# Antibody Fv variants against a Flavobacteriaceae DUF2141 domain-containing protein

Target sequence: MKTRTLIFLLTVLVSFQTITAQKSKSNIAVTITNIDSADGTIKVGLYKQKENFLKQPYKALSIKAKKGKVHVVFENIQQGEYAISLYHDEDDNQKLNTIIGIPTEPYGTSNNAKGKFGPPKWEDAKFTLSDKNVEQSIQL

Starting Fv: VH: EVQLVQSGAEVKKPGASVKVSCKASGYTFLFFYIHWVRQAPGQGLEWIGGIHQLDDDTIYRRKFQGRVTMTADTSTSTVYMELSSLRSEDTAVYYCARENNNTFAYWGQGTLVTVSS VL: DVQVTQSPSSLSASVGDRVTITCRSSQSLKDFFGFNQLSWYLHKPGKAPQLLIYEGSKRASGVPDRFSGSGSGTDFTLTISSLQPEDFATYYCMQGLNMKYTFGQGTKVEIK

Computed backbone of the complex, before any changes:
Amino acid sequence: MKTRTLIFLLTVLVSFQTITAQKSKSNIAVTITNIDSADGTIKVGLYKQKENFLKQPYKALSIKAKKGKVHVVFENIQQGEYAISLYHDEDDNQKLNTIIGIPTEPYGTSNNAKGKFGPPKWEDAKFTLSDKNVEQSIQL
Amino acid sequence: EVQLVQSGAEVKKPGASVKVSCKASGYTFLFFYIHWVRQAPGQGLEWIGGIHQLDDDTIYRRKFQGRVTMTADTSTSTVYMELSSLRSEDTAVYYCARENNNTFAYWGQGTLVTVSS
Amino acid sequence: DVQVTQSPSSLSASVGDRVTITCRSSQSLKDFFGFNQLSWYLHKPGKAPQLLIYEGSKRASGVPDRFSGSGSGTDFTLTISSLQPEDFATYYCMQGLNMKYTFGQGTKVEIK
Repeated sequence: MKTRTLIFLLTVLVSFQTITAQKSKSNIAVTITNIDSADGTIKVGLYKQKENFLKQPYKALSIKAKKGKVHVVFENIQQGEYAISLYHDEDDNQKLNTIIGIPTEPYGTSNNAKGKFGPPKWEDAKFTLSDKNVEQSIQL
Repeated sequence: EVQLVQSGAEVKKPGASVKVSCKASGYTFLFFYIHWVRQAPGQGLEWIGGIHQLDDDTIYRRKFQGRVTMTADTSTSTVYMELSSLRSEDTAVYYCARENNNTFAYWGQGTLVTVSS
Repeated sequence: DVQVTQSPSSLSASVGDRVTITCRSSQSLKDFFGFNQLSWYLHKPGKAPQLLIYEGSKRASGVPDRFSGSGSGTDFTLTISSLQPEDFATYYCMQGLNMKYTFGQGTKVEIK
């Protein structure tokens, strides 16, 4: 009698180990608010490392702009630390328009991080993706 | 798994309209554009337009503006494309596709629309 | 509107051949983040198109290693390193800058 119970428990344990050996993937949902114009697109960058923050995103998404808010999802993202930076490319020129190096198009960052004397910092913008989906609300 | 299942083949006369459906499953319906692409016999692929289902926000290729209407029914997770004032040149296989980052990785099986007198 | 032009329009090849298809855009497809908004599709009659390459050079999930994409900006190349029987199909590039999509006219790869 106990031999069949032991085989069952071993089968269950192996199944658990197989499941836990694969890192889970989760979604990062982004709600972008305070959109003043339906012109152009919103460009959304997902960053994985401090060294690449605001330089080279890990992944990117685009969505057509509309007044109020829009919603995008980064699907099936590996666990880890991330940050988001996004901007409203109102004239679809593939540039963050600036005057004397200061952005003139609306932009936002995860955790609504702000820079005191420059761009927002990784440490303020970063968030952790684990087993559960993450939601970020980012104001332009 | 993401799936897009389209309605069956249609035969129409010139001047009529056709409405093709695309039922989506396996993902959060409201969060992604569904686009429509067609292929006429002997021709290449041609993008028609797309819809983001949250507010029925649409992008139409200029060629189809005024003849195409895209709508969504969130209760059934279904997108519709209606093409009006049909011509023989509109005979094609019509595909729906889900966009992810300006790329079409998931496609419906296609719907043959035949326009003949 | 951004136009893309493929070359050649058709080609004949044998199993095992290296095949190269080009796609040229009327303007740069590099977006603000530096990603090339160019993808490649395989299409067979009676089947849905299949994504092969996205962002100019990244292989889609489940796509064999013999498919590769290269190029940047305006000039892009799809390479099939060793053609297989299932690869006889029509290939399309597509640009997606600003969510307005344009397909190339297609390249038909036929058995020789």

The site lay across several strands of the DUF2141 protein and their adjoining loops. The heavy chain (HC) covered target Ile63, His71 and Val73, with salt bridges to Lys64, Lys66 and Glu75. The light chain (LC) met target Lys43 to Gly45, Pro57, Ala60 and the loop around Gln94.

Binder residues are marked HC or LC, and all others belong to the target. Numbering is sequential along each chain. All structures and effects on binding are computed estimates, not measurements. Each trial was compared with the baseline, the best design up to that point.

## Trial 1: Glutamate in place of LC Phe32

LC Phe32, in CDR-L1, rested against target Tyr87, Gln94, Lys95 and Leu96. The predicted effect of glutamate here was detrimental. It kept those neighbors, formed a salt bridge with Lys43 and hydrogen-bonded to Tyr87. These bonds probably did not repay the cost of losing the ring and partly burying a charge.

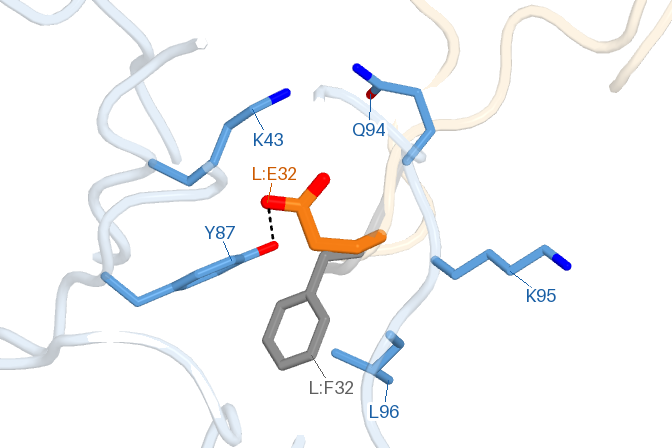
Glutamate (orange) in place of LC Phe32 (gray), with target Lys43, Tyr87 and Gln94 to Leu96 (blue). Here and below, any dashes link polar atoms that lie close in one sampled model; the discussion ignores those that don't recur across predictions.

## Trial 2: Leucine in place of LC Phe33

LC Phe33 lay over target Lys43, Val44, Gly45, Pro57 and Ala60. Modelling placed the leucine variant far below the baseline. No reliable pose emerged. Small target residues such as glycine and alanine may leave a shallow floor that a flat ring covers better than a branched side chain.

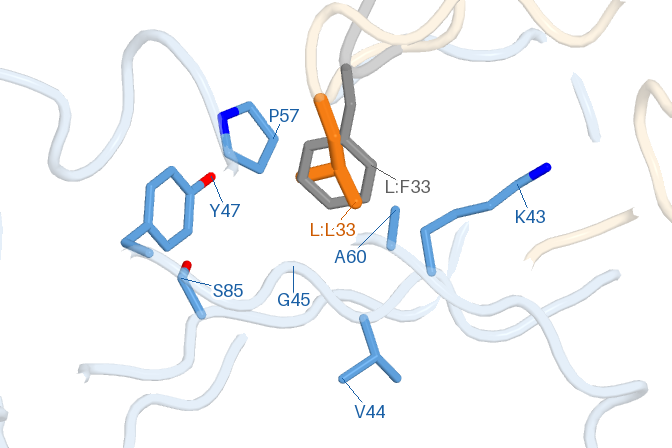
Leucine in place of LC Phe33, with target Lys43 to Gly45, Pro57 and Ala60.

## Trial 3: Tryptophan in place of HC Phe31, phenylalanine in place of HC Tyr33

In CDR-H1, HC Phe31 touched target His71 and Val73, and HC Tyr33 touched Ile63. Together the substitutions were predicted to make a looser binder. Both new rings kept those contacts, and tryptophan also reached Ala29 and hydrogen-bonded to His71. The contacts did not explain the decline, and neither substitution was tested alone.

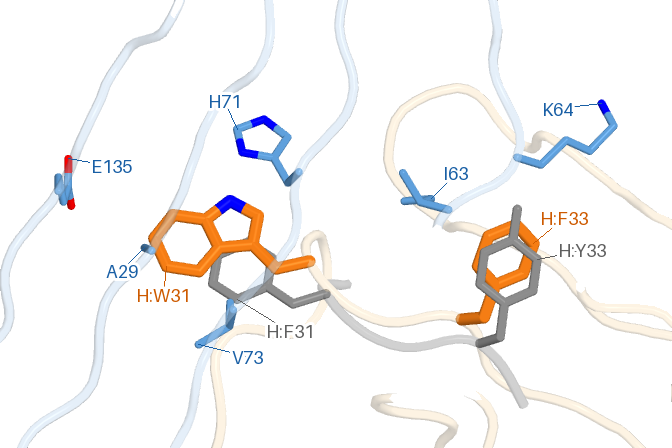
Tryptophan and phenylalanine in place of HC Phe31 and HC Tyr33, with target Ala29, Ile63, His71 and Val73.

## Trial 4: Asparagine in place of LC Lys30

LC Lys30 only grazed target Gln94. The computed effect of asparagine was about neutral, and the baseline stayed. The new residue made no lasting target contact, as suits a position at the rim.

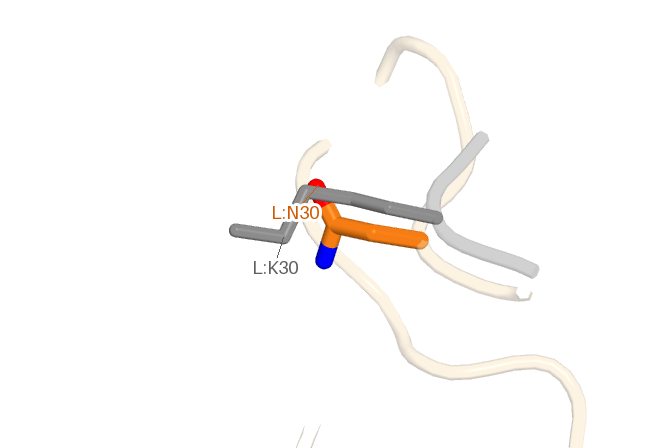
Asparagine in place of LC Lys30, with no target residue near enough to draw.

## Trial 5: Leucine in place of HC Glu99, isoleucine in place of LC Phe33

HC Glu99, in CDR-H3, brushed target Ser62, while LC Phe33 covered the patch around Gly45. The pair ranked far below the baseline in prediction. The complex could not be modelled with confidence. Given trial 2, losing the ring was a plausible cause, though the HC substitution may have contributed.

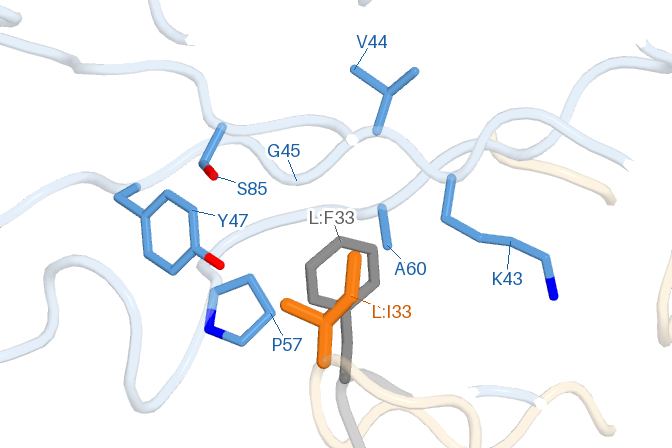
Isoleucine in place of LC Phe33, with target Lys43 to Gly45, Pro57 and Ala60.

## Trial 6: Tyrosine in place of LC Phe35

LC Phe35, in CDR-L1, leaned on target Pro57, Lys59 and Ala60. Tyrosine gave what was modelled as a looser binder. It hydrogen-bonded to the backbone of Pro57 and Tyr58 but lost contact with Lys59. Accommodating the hydroxyl may have drawn the ring from a better position.

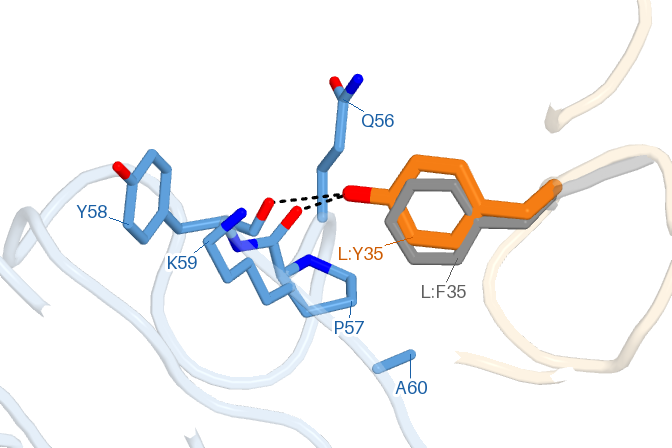
Tyrosine in place of LC Phe35, with target Gln56 to Ala60.

## Trial 7: Glutamine in place of HC Phe31, histidine in place of HC Phe32

Both phenylalanines touched target Val73, with HC Phe31 also on His71 and HC Phe32 on Glu75. The predicted effect of replacing them was strongly detrimental. No dependable pose resulted. More polar side chains probably suited the hydrophobic surface at Val73 poorly, although their effects could not be separated.

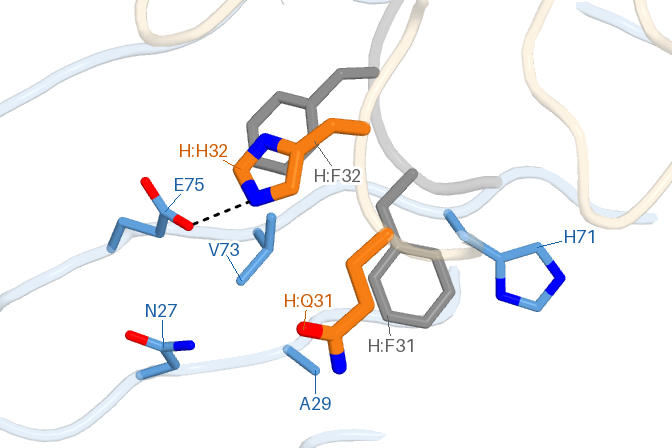
Glutamine and histidine in place of HC Phe31 and HC Phe32, with target His71, Val73 and Glu75.

## Trial 8: Tyrosine in place of LC Asn98

LC Asn98, in CDR-L3, hydrogen-bonded to target Lys43, Gln94 and the backbone of Asp92. Modelling placed tyrosine above the baseline, and it was carried forward.

The ring gave up those bonds and lay against Asp92 and Gln94. Elsewhere, HC Tyr33 bonded to the Lys64 backbone, HC Asp57 packed against Lys64 and LC Phe32 reached Lys43, while LC Phe35 left Lys59. The gain may have come from the ring's broad surface or from this wider settling.

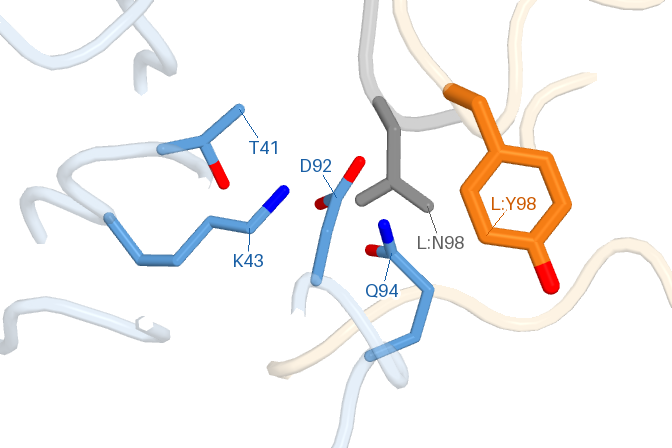
Tyrosine in place of LC Asn98, with target Thr41, Lys43, Asp92 and Gln94.

## Trial 9: Asparagine in place of LC Asp31

LC Asp31 made only glancing contact with target Gln94. Asparagine was predicted to make a far looser binder. The pose became uncertain, which so slight a contact did not explain. The carboxylate may have helped shape CDR-L1 or complemented nearby target lysines.

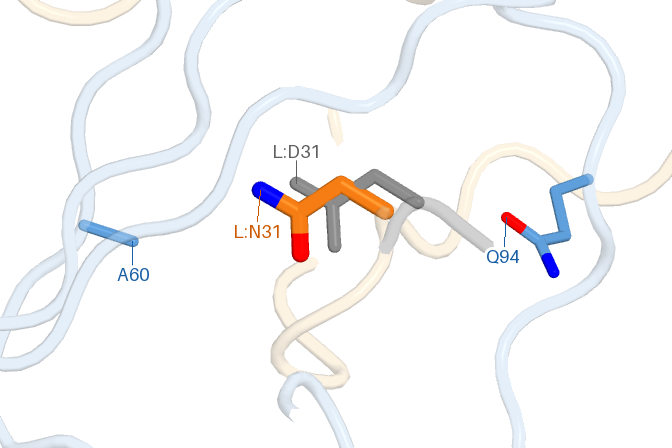
Asparagine in place of LC Asp31, with target Ala60 and Gln94.

## Trial 10: Glycine in place of LC Leu97

LC Leu97, in CDR-L3, sat against target Gln94. The computed effect of glycine was severely detrimental. That contact nearly vanished, and the HC lost contacts at Ile63 and Lys64 while gaining hydrogen bonds to Ser62 and Lys66. Leucine perhaps braced the loop and, through it, the seating of both chains.

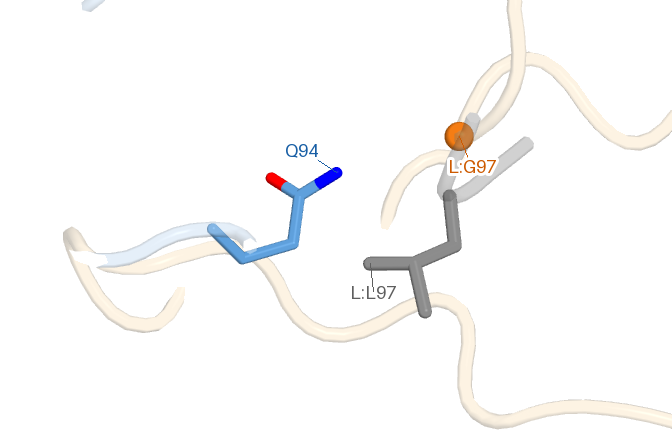
Glycine in place of LC Leu97, with target Gln94.

## Trial 11: Leucine in place of HC Phe31

HC Phe31 lay on target His71 and Val73. Prediction put leucine far below the baseline. It touched the same residues, although the distant LC Phe32 lost a backbone hydrogen bond with Gln94. Hydrophobicity alone seemed insufficient, and a preference for phenylalanine's size and flat shape would also fit trials 3 and 7.

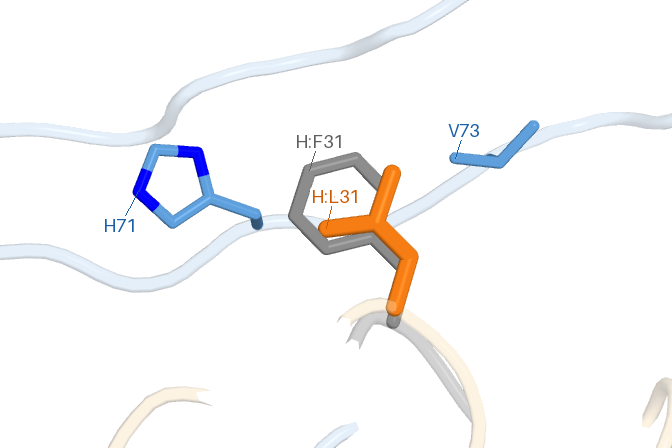
Leucine in place of HC Phe31, with target His71 and Val73.

## Trial 12: Tyrosine in place of HC Leu54, glutamine in place of HC Asn102

HC Leu54, in CDR-H2, touched target His71, and HC Asn102, in CDR-H3, skimmed Ser62. The pair was predicted to make a tighter binder, and both substitutions joined the baseline. Tyrosine kept the His71 contact and added a hydrogen bond to it, while glutamine remained marginal. This hinted at tyrosine as the cause, but no variant isolated it.

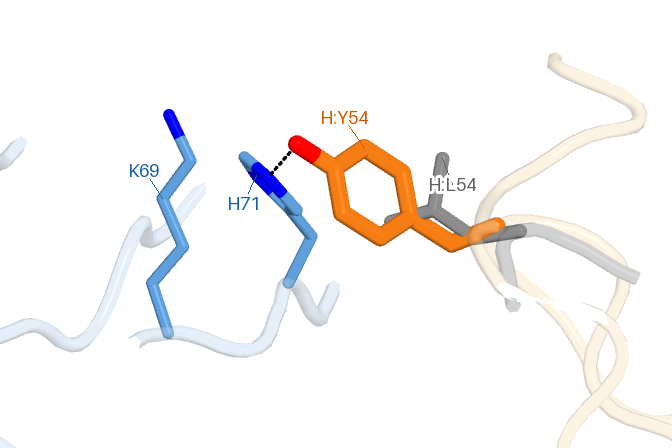
Tyrosine in place of HC Leu54, with target Lys69 and His71.

## Trial 13: Tryptophan in place of HC Tyr33, proline in place of HC Asn101

HC Tyr33 touched target Ile63 and bonded to the Lys64 backbone. HC Asn101 touched Ala60 and Leu61 and bonded to the Ala60 backbone. The modelled effect of the substitutions was strongly detrimental.

Tryptophan shifted onto Lys64, proline kept only Leu61, and both hydrogen bonds disappeared, along with some CDR-H2 contacts. Added bulk, a constrained CDR-H3 or the missing bonds could each have been responsible.

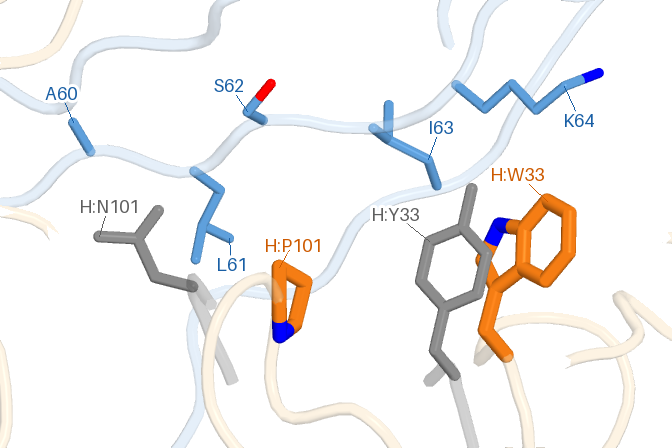
Tryptophan and proline in place of HC Tyr33 and HC Asn101, with target Ala60 to Lys64.

## Trial 14: Tyrosine in place of HC Phe29

HC Phe29, in CDR-H1, had no persistent target contact. Modelling placed tyrosine above the baseline, and it was kept.

Its ring met target Asn27, Ala29, Val73 and Asn133, and it hydrogen-bonded to Glu135. HC Phe31 gained Ala29 and Val72, and HC His52 bonded to the His71 backbone, although HC Tyr54 lost its hydrogen bond and HC Asp55 its packing against Lys66. The hydroxyl probably anchored the ring and drew the loop closer.

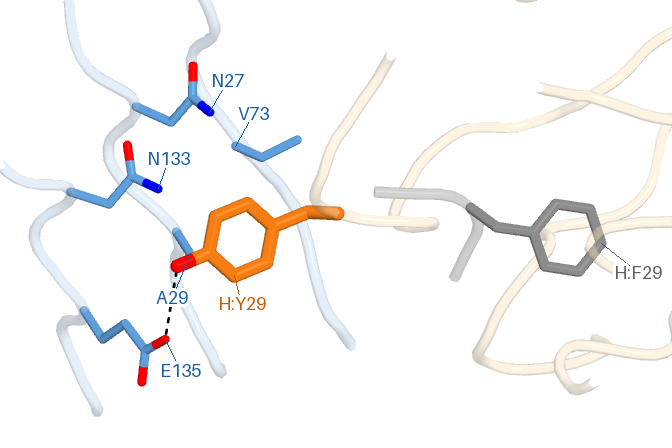
Tyrosine in place of HC Phe29, with the old binder laid onto the new pose beside target Asn27, Ala29, Val73, Asn133 and Glu135.

## The final design and what the target favored

The best design overall: VH: EVQLVQSGAEVKKPGASVKVSCKASGYTYLFFYIHWVRQAPGQGLEWIGGIHQYDDDTIYRRKFQGRVTMTADTSTSTVYMELSSLRSEDTAVYYCARENNQTFAYWGQGTLVTVSS VL: DVQVTQSPSSLSASVGDRVTITCRSSQSLKDFFGFNQLSWYLHKPGKAPQLLIYEGSKRASGVPDRFSGSGSGTDFTLTISSLQPEDFATYYCMQGLYMKYTFGQGTKVEIK

It carried tyrosine in place of HC Phe29, HC Leu54 and LC Asn98, and glutamine in place of HC Asn102. Its predicted binding was far better than that of the start, and its interface was modelled with confidence.

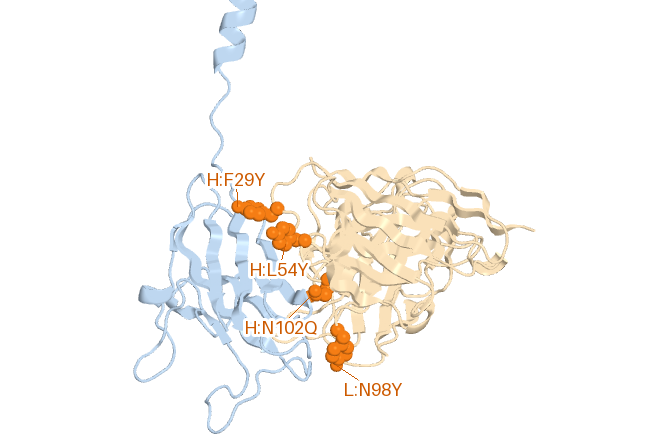
The final complex, with the target pale blue, the binder pale orange and side chains that differ from the start as orange spheres.

The predictions favored aromatic coverage of two regions. LC Phe33 covered the patch at target Gly45, flanked by LC Phe32 and LC Phe35, while HC Tyr29, HC Phe31 and HC Phe32 surrounded Val73. At the Gln94 loop they favored LC Leu97 and LC Tyr98, with an acidic LC Asp31 nearby. HC Tyr54 and HC Gln102 were supported only as a pair. The best design also held backbone hydrogen bonds to the target through HC Tyr33 and HC Asn101, and salt bridges, never varied, from HC Asp57 to Lys64 and HC Arg98 to Glu75.

The predictions disfavored aliphatic side chains in place of HC Phe31 or LC Phe33, glutamate at LC Phe32, a hydroxyl on LC Phe35, and removing the charge of LC Asp31 or the side chain of LC Leu97. Extra hydrogen bonds alone were a poor guide: tyrosine did best where it brought a new ring onto the target, while rings already seated there were best left alone.